Target, the bacterial multidrug resistance operon repressor: MNMVKKTESQAEKVRKGSTGWMFKILCTSLDAEMSRELKHLGLNLGQFAVLMTLSEAEGLTQSEIGKKITMPGYATTRTIDALEEKRFVERRKDDRSRRSHRIYLTEQSRRIVPQLFTIIGKVNEHLLSTLSPKEQKDLVKILTKLVLSRTE

Starting minibinder: GERYEDEIQRYKNWYQNELKEIASLIAYAKMMHLKHKTDTTEKSEDEKDEQEYDTDYYKEHEKQAIKDYIEKAKQYKAFLASV

Folding the sequences together gives this model.
Amino acid sequence: MNMVKKTESQAEKVRKGSTGWMFKILCTSLDAEMSRELKHLGLNLGQFAVLMTLSEAEGLTQSEIGKKITMPGYATTRTIDALEEKRFVERRKDDRSRRSHRIYLTEQSRRIVPQLFTIIGKVNEHLLSTLSPKEQKDLVKILTKLVLSRTE
Amino acid sequence: GERYEDEIQRYKNWYQNELKEIASLIAYAKMMHLKHKTDTTEKSEDEKDEQEYDTDYYKEHEKQAIKDYIEKAKQYKAFLASV
């Protein structure tokens, strides 16, 4: 049977025009592809986020890492425990507090950080692949403006 | 329409997965708390202090994760009532 063209409900029209919904769909797709690529390195998304945070600035406390990636303390702790068990990070006692630890990359994780950058590039390229080069450039400009307004 | 109902089901799945993940983190915190609490290996005074700190640390994480589970469950109930 040929499809009779459906009229859109009011709810459907609101959803289709919602930037929030659009971001949700794109983020879900991005996370799924990222997770698939990271699996080859034995990493999950949370572990990836911690490693990327540390590649920008080592010697952060667990609390500082969790705050930067918007991860609850209990989840951050499990993630860092798992990375330490895999020898991707190490805890060193903080000079200013014996009970506080600062987190550092190991040589093992430093060797994989370039592969993480390559994965990011591959996943981003695939996400934007249906856009023209001009559209991609414009999108990056728009997204940068939005991101800076929220993180600064 | 059918896409709207699919979207509602995706949100239900998301809430359920979030609750399952927090439950897993509660279990981890409980396991680590018990591990440190019941460690009977002979220790120096400094090592005993570290054990006590780690025991309390995971207990506080368990408490916070439980609070977050309850809050997420309340959000899920509110979502279900709104659809």
């Amino acid at each position: 049977m040929n499809m009779v063209k459906k009229t859109e409900s009011q709810a459907e029209k609101v959803r289709k025009g919602s930037t929030g919904w659009m971001f949700k769909i794109l983020c879900t797709s991005l996370d799924a592809e990222m997770s698939r690529e990271l699996k080859h390195l034995g990493l999950n998304l949370g572990q990836f986020a911690v490693l990327m945070t540390l590649s920008e600035a080592e010697g952060l406390t667990q609390s500082e890492i969790g705050k930067k990636i918007t991860m609850p303390g209990y989840a951050t702790t499990r993630t860092i425990d798992a990375l330490e068990e895999k020898r991707f990070v190490e805890r060193r006692k903080d000079d200013r507090s014996r009970r506080s630890h600062r987190i550092y990359l190991t040589e093992q994780s430093r060797r994989i950080v370039p592969q993480l950058f390559t994965i990011i590039g591959k996943v981003n390229e695939h996400l934007l692949s249906t856009l023209s080069p001009k559209e991609q450039k414009d999108l990056v400009k728009i997204l940068t403006k939005l991101v800076l307004s929220r993180t600064e | 329409g059918e896409r709207y109902e699919d979207e509602i089901q995706r949100y239900k799945n998301w809430y359920q997965n979030e609750l399952k993940e927090i439950a897993s983190l509660i279990a981890y915190a409980k396991m680590m708390h018990l591990k440190h609490k019941t460690d009977t290996t002979e220790k120096s005074e400094d090592e005993k202090d570290e054990q006590e700190y780690d025991t309390d640390y995971y207990k506080e994480h368990e408490k916070q994760a439980i609070k977050d589970y309850i809050e997420k469950a309340k959000q899920y109930k509110a979502f279900l009532a709104s659809v």

All structures were computer models, and the effects on binding were predicted from them rather than measured.

## Candidate 1: Y28→R and Y57→E

All told, the variant with Y28→R and Y57→E was predicted to bind far more weakly than the starting design, which remained the parent sequence. Y28, in the binder's first helix, had rested against target R78 and D81 and hydrogen-bonded to D81. Y57, in the second helix, had hydrogen-bonded to target Q62 and T77. With both rings replaced by charged side chains, the binder could not be placed reliably, and neither swap could be blamed alone.

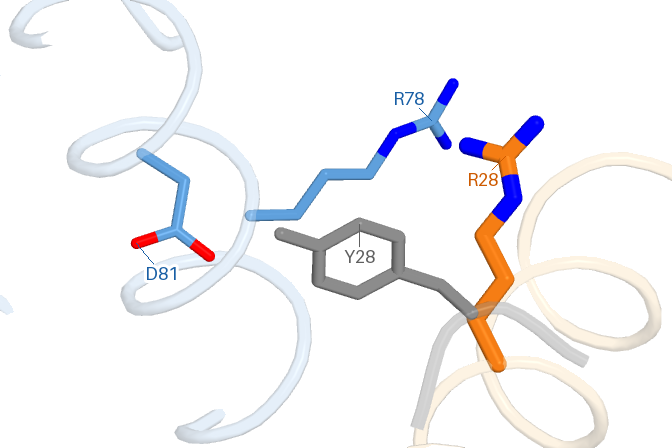
Y28→R beside target R78 and D81, with the old side chain in gray, the new one in orange and target residues in blue. Each close-up shows one of several predicted models, with close polar atoms joined by dashes; only those that persist from model to model count as bonds in the text.

## Candidate 2: H61→M

With H61→M, the binder was predicted to underperform the parent sequence by a wide margin. From the second helix, the histidine had nestled against target G73, Y74 and T77 and hydrogen-bonded to T77. Methionine gave no trustworthy bound model, perhaps because a flexible, nonpolar chain could not stand in for a compact polar ring.

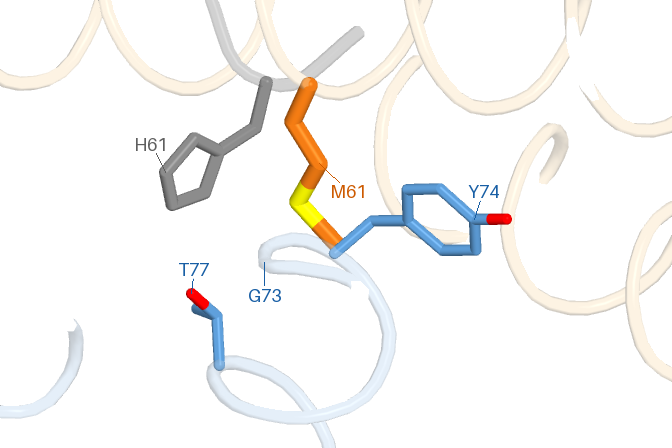
H61→M with target G73, Y74 and T77.

## Candidate 3: R10→W

In silico, the R10→W variant's affinity improved greatly over the parent sequence. The arginine, in the first helix, had made no lasting contact. Tryptophan lay against target W21 and K24 and hydrogen-bonded to target T28, while binder D6 gained a salt bridge to target R15. The indole probably suited this patch by offering both a broad nonpolar face and an NH donor. The swap was carried forward.

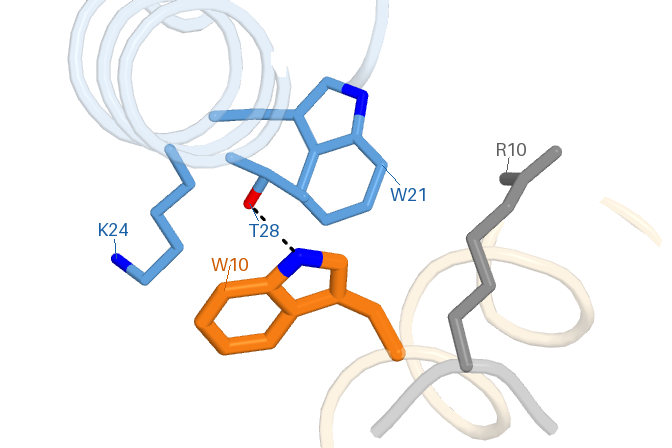
R10→W with target W21, K24 and T28.

## Candidate 4: Y58→Q

Overall, the Y58→Q variant was expected to bind the target much more weakly. The second-helix tyrosine had leaned on target T77 and hydrogen-bonded to target D81. Glutamine only grazed T77, and binder Y57 also lost its hold on that threonine. The site seemed to need the reach and flat surface of the tyrosine ring.

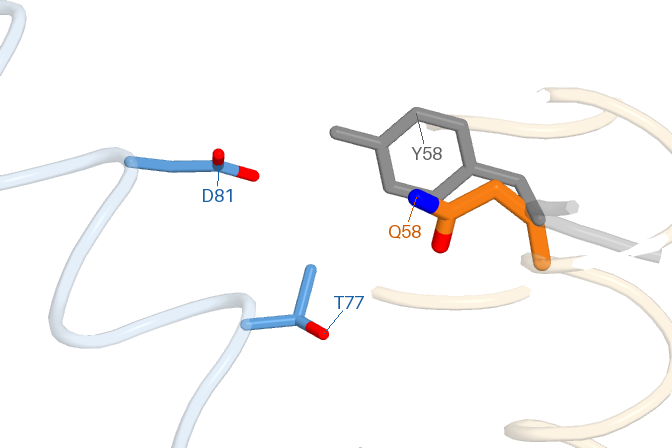
Y58→Q with target T77 and D81.

## Candidate 5: D49→M and A65→E

Assessed with D49→M and A65→E, the modelled binder fell far short of the parent sequence. In the second helix, D49 had formed a salt bridge with target R98, and A65 had sat against target Y74. No dependable complex emerged. Glutamate may have crowded the tyrosine where a methyl group had fitted, but this pair alone could not separate the swaps.

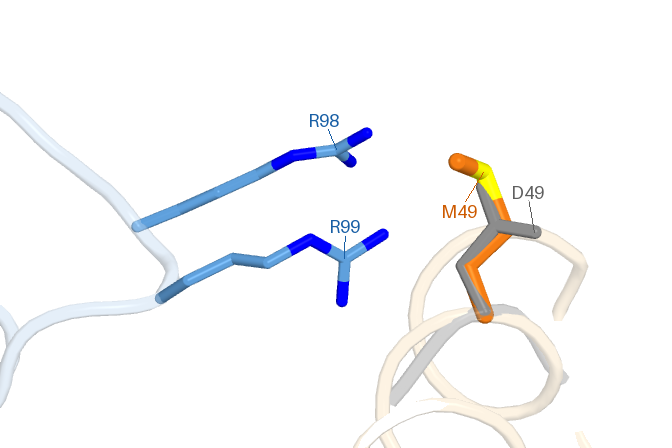
D49→M near target R98 and R99, with the variant laid onto the earlier design's pose.

## Candidate 6: H61→F

The H61→F variant's computed affinity declined relative to the parent sequence. Phenylalanine still met target Y74 and T77, but gave up the contact with target G73 and the hydrogen bond to T77. A flat ring apparently preserved part of histidine's fit without replacing its polar nitrogens.

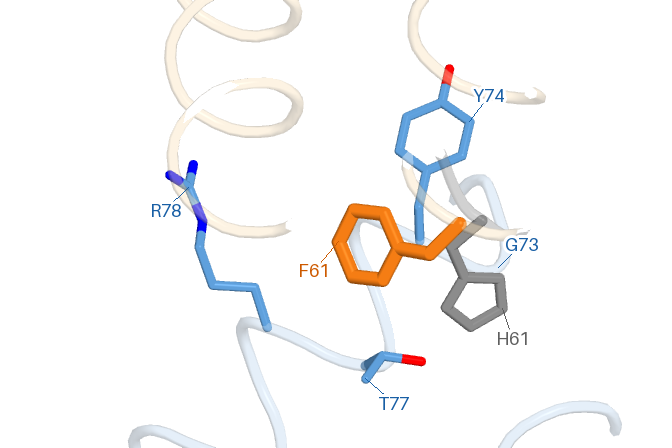
H61→F with target G73, Y74, T77 and R78.

## Candidate 7: E7→Y

All told, the E7→Y variant was predicted to bind the target more weakly. Both side chains at this first-helix position lay against target W21, so the ring brought no new partner. Meanwhile, the salt bridge from binder D6 to target R15 disappeared, which may have contributed to the decline.

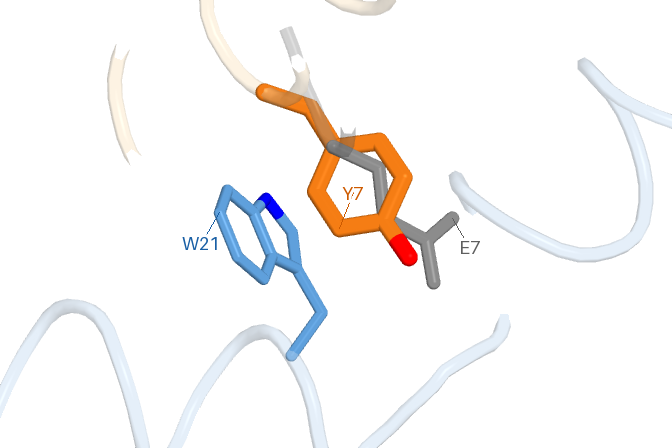
E7→Y beside target W21.

## Candidate 8: D54→W

With D54→W, the binder outperformed the parent sequence in the predictions. The second-helix aspartate had lacked a regular partner, whereas tryptophan reached R91 and H101 on the target's strands. Binder E50 gained a hydrogen bond to H101, although binder D6 lost its salt bridge to target R15. Arginine and histidine pair well with aromatic faces, which may have helped in this background. The swap was kept.

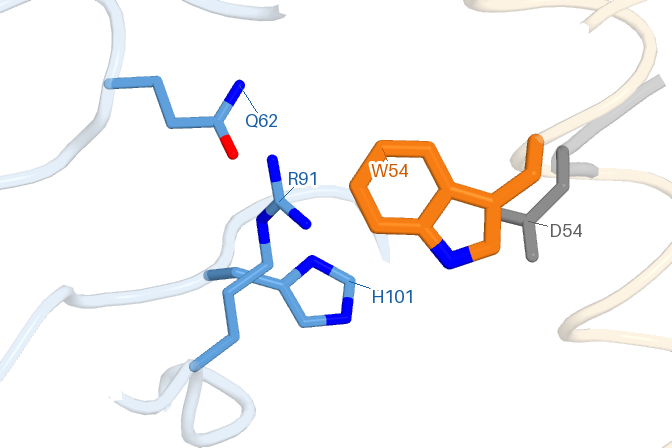
D54→W with target Q62, R91 and H101.

## Candidate 9: H61→V

In silico, the H61→V variant's affinity dropped steeply relative to the parent sequence. Valine retained contact with target Y74 but lost target G73 and T77, including the hydrogen bond. Short, branched and nonpolar, it probably could not span the surface that histidine had covered.

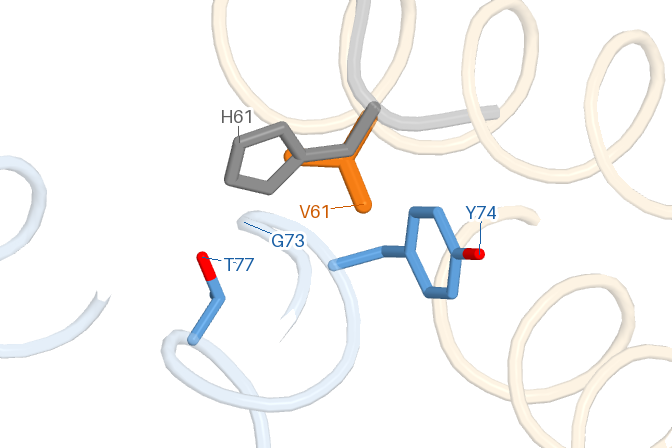
H61→V with target G73, Y74 and T77.

## Candidate 10: I22→L and Y57→L

Taken together, I22→L and Y57→L were predicted to make the binder hold the target more strongly. In the first helix, L22 settled against target Y74, which isoleucine had not consistently reached. L57 only brushed target Q62 and T77, surrendering the tyrosine's hydrogen bonds. The new nonpolar contact may have outweighed that loss, though neither swap was tested alone. Both entered the parent sequence.

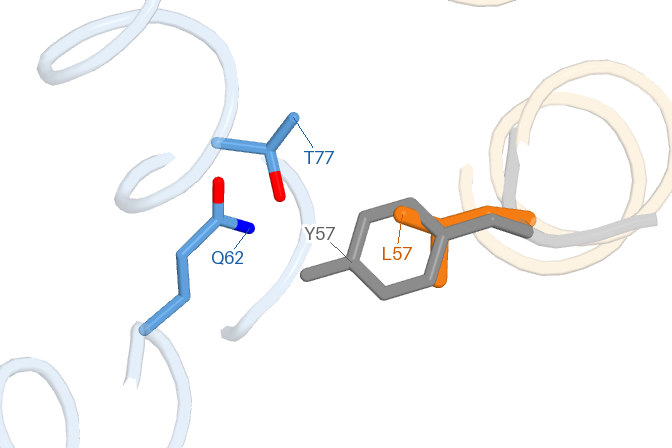
Y57→L with target Q62 and T77.

## Candidate 11: D49→M

Assessed with D49→M alone, the modelled binder performed like the parent sequence, which was retained. Methionine lost the salt bridge to target R98 and found no replacement, so that bridge appeared dispensable. This pointed to A65→E as the likelier problem in candidate 5, although the parent sequence had changed since then.

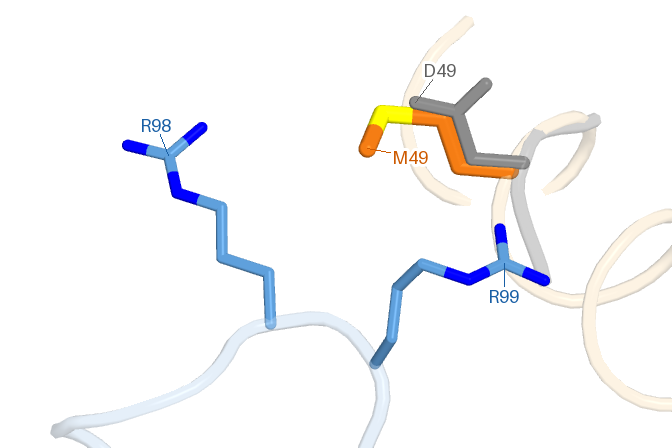
D49→M with target R98 and R99.

## Candidate 12: E2→W

The E2→W variant's computed affinity was on par with the parent sequence. In the binder's opening loop, glutamate had scarcely reached target A11. Tryptophan lay against target W21 and I25, and the residue made a backbone hydrogen bond with target R15. These added contacts brought no evident benefit, and the swap was not kept.

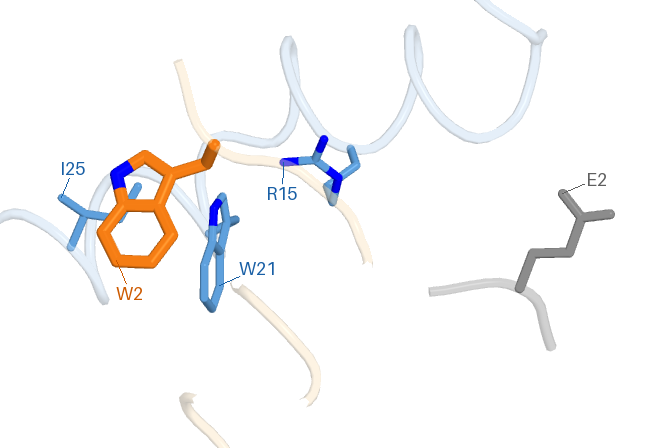
E2→W with target R15, W21 and I25, with the old binder laid onto the new pose.

## Candidate 13: W54→D

Overall, the W54→D variant was expected to bind about as well as the parent sequence. Restoring aspartate removed the ring's contacts with target R91 and H101. Binder E50 and Y53 also let go of H101, and binder H61 lost a hydrogen bond to the backbone of target G73. The contacts did not explain why this reversal cost so little. W54 stayed, but its earlier advantage now looked uncertain or dependent on context.

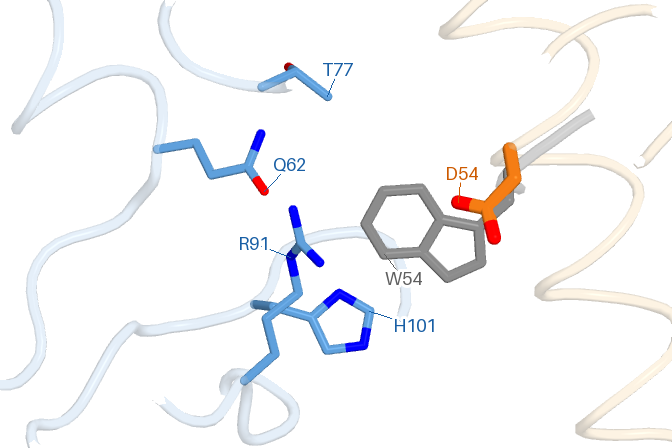
W54→D with target Q62, T77, R91 and H101.

## Candidate 14: Y4→R and M32→K

With Y4→R and M32→K, the binder was predicted to perform like the parent sequence. Y4, in the opening loop, had rested on target E12 and R15, whereas arginine merely skimmed target A11. Position 32, in the first helix, hardly met target D81 either way, and binder D46 lost a salt bridge to target R98. The lost contacts seemed minor, unless the swaps offset each other. Neither was kept.

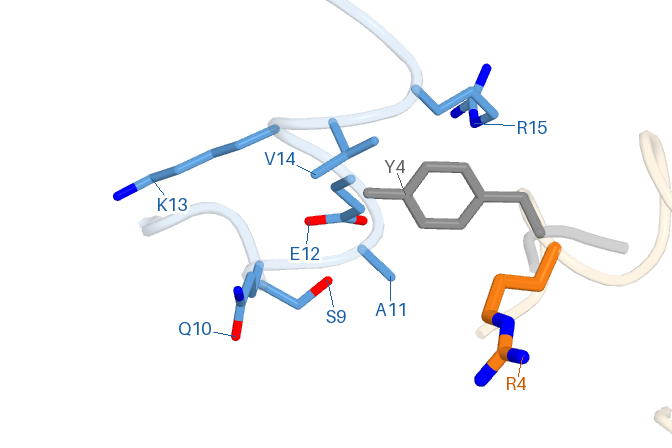
Y4→R beside the target stretch from S9 to R15.

## Candidate 15: Y58→D

In silico, the Y58→D variant's affinity declined sharply relative to the parent sequence. Aspartate held neither target T77 nor D81, and binder H61 lost its hydrogen bonds to target T77 and the G73 backbone. As with glutamine, removing the ring appeared to unsettle nearby binder residues. A negative charge near D81 may have added repulsion.

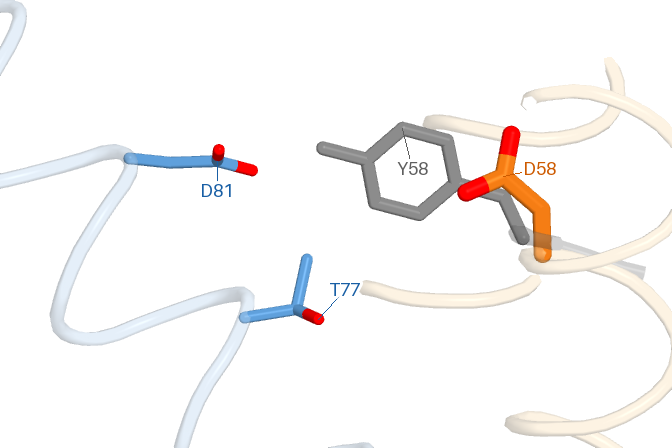
Y58→D with target T77 and D81.

## Candidate 16: W54→N

All told, the W54→N variant was predicted to bind much like the parent sequence, which stayed unchanged. Asparagine did not keep the contacts with target R91 and H101. Also lost were the links from binder E50, Y53 and H61 to target K93, H101 and the G73 backbone, respectively. Like the return to aspartate, this suggested that a large ring was optional here.

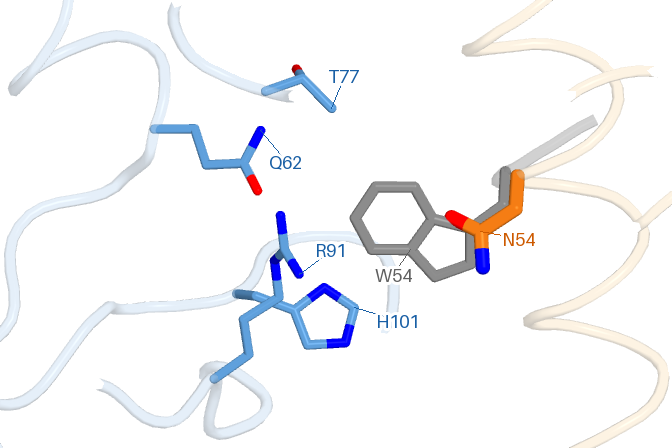
W54→N with target Q62, T77, R91 and H101.

## Candidate 17: R3→V and E52→D

Assessed with R3→V and E52→D, the modelled binder roughly matched the parent sequence. Loop position 3 had no persistent target partner before or after, and second-helix position 52 stayed at the fringe of target R99. Such marginal positions plausibly mattered little, even though binder D46 lost its salt bridge to target R98. Neither swap was carried forward.

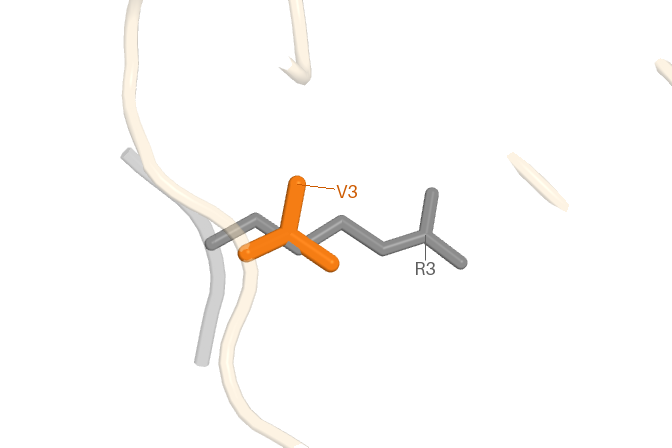
R3→V, with no target residue close enough to be drawn.

## Candidate 18: D49→E

The D49→E variant's computed affinity fell far below that of the parent sequence. Aspartate had paired with target R98, but with glutamate the binder had no reliable placement. The swap preserved the charge and added just a methylene group, and methionine had been tolerated here, so the contacts left this result unexplained.

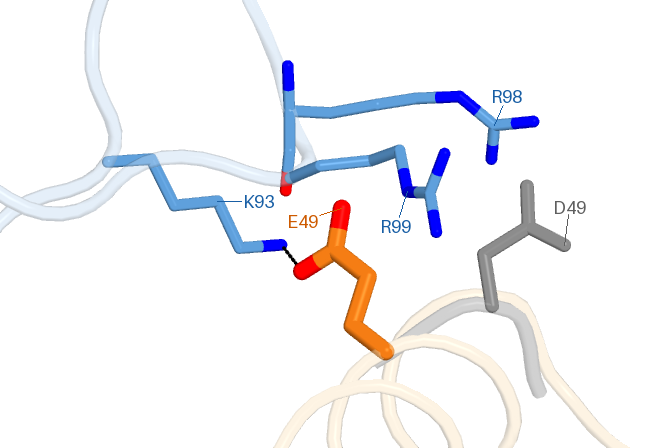
D49→E with target K93, R98 and R99.

## Candidate 19: L22→P and D49→I

Overall, the variant with L22→P and D49→I was predicted to bind far more weakly. Binder L22 had touched target Y74 and binder D49 had paired with target R98, but the variant yielded no convincing complex. Proline lacks a backbone NH and may have disrupted the first helix, though a contribution from isoleucine could not be excluded.

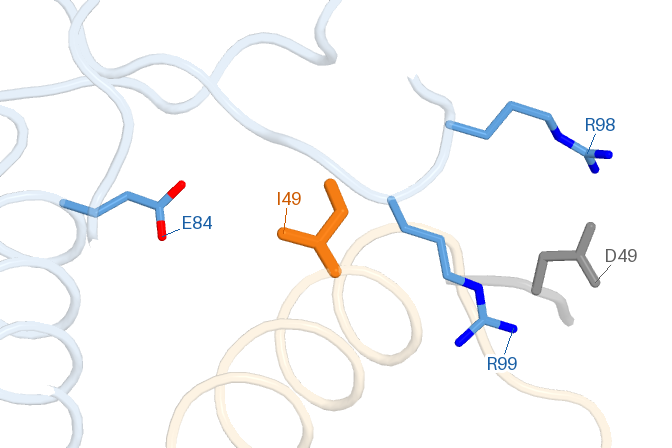
D49→I near target E84, R98 and R99, with the variant laid onto the earlier design's pose.

## Final design

Candidate 10 was the best overall and was predicted to bind far better than the starting design. It carried R10→W, I22→L, D54→W and Y57→L.

Final sequence: GERYEDEIQWYKNWYQNELKELASLIAYAKMMHLKHKTDTTEKSEDEKDEQEYWTDLYKEHEKQAIKDYIEKAKQYKAFLASV

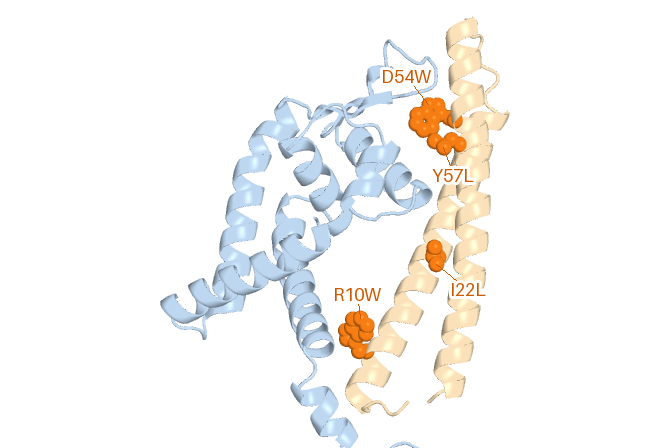
The whole final complex, with the target in pale blue, the binder in pale orange and side chains that differ from the start as orange spheres.

## What the predictions favored

The predictions favored rings that could both pack and hydrogen-bond: binder H61 against target G73, Y74 and T77, binder Y58 against target T77 and D81, and binder W10 against target W21, K24 and T28. Every replacement of H61 or Y58 did worse, and W10 alone gave a large gain.

The best model also surrounded target Y74 with nonpolar binder residues L22, L25 and A65, and set binder Y28 against target R78 and D81, though none of these was tested singly. Leucine was acceptable at binder position 57 alongside L22, while support for tryptophan at 54 was mixed. Swaps in the binder's opening loop made little difference, and individual salt bridges to target R98 appeared expendable.

The predictions argued against replacing the binder's H61 or Y58 and against glutamate at 49. On the weaker evidence of paired swaps, they also disfavored glutamate at 65, proline at 22, and charged side chains at 28 and 57 together.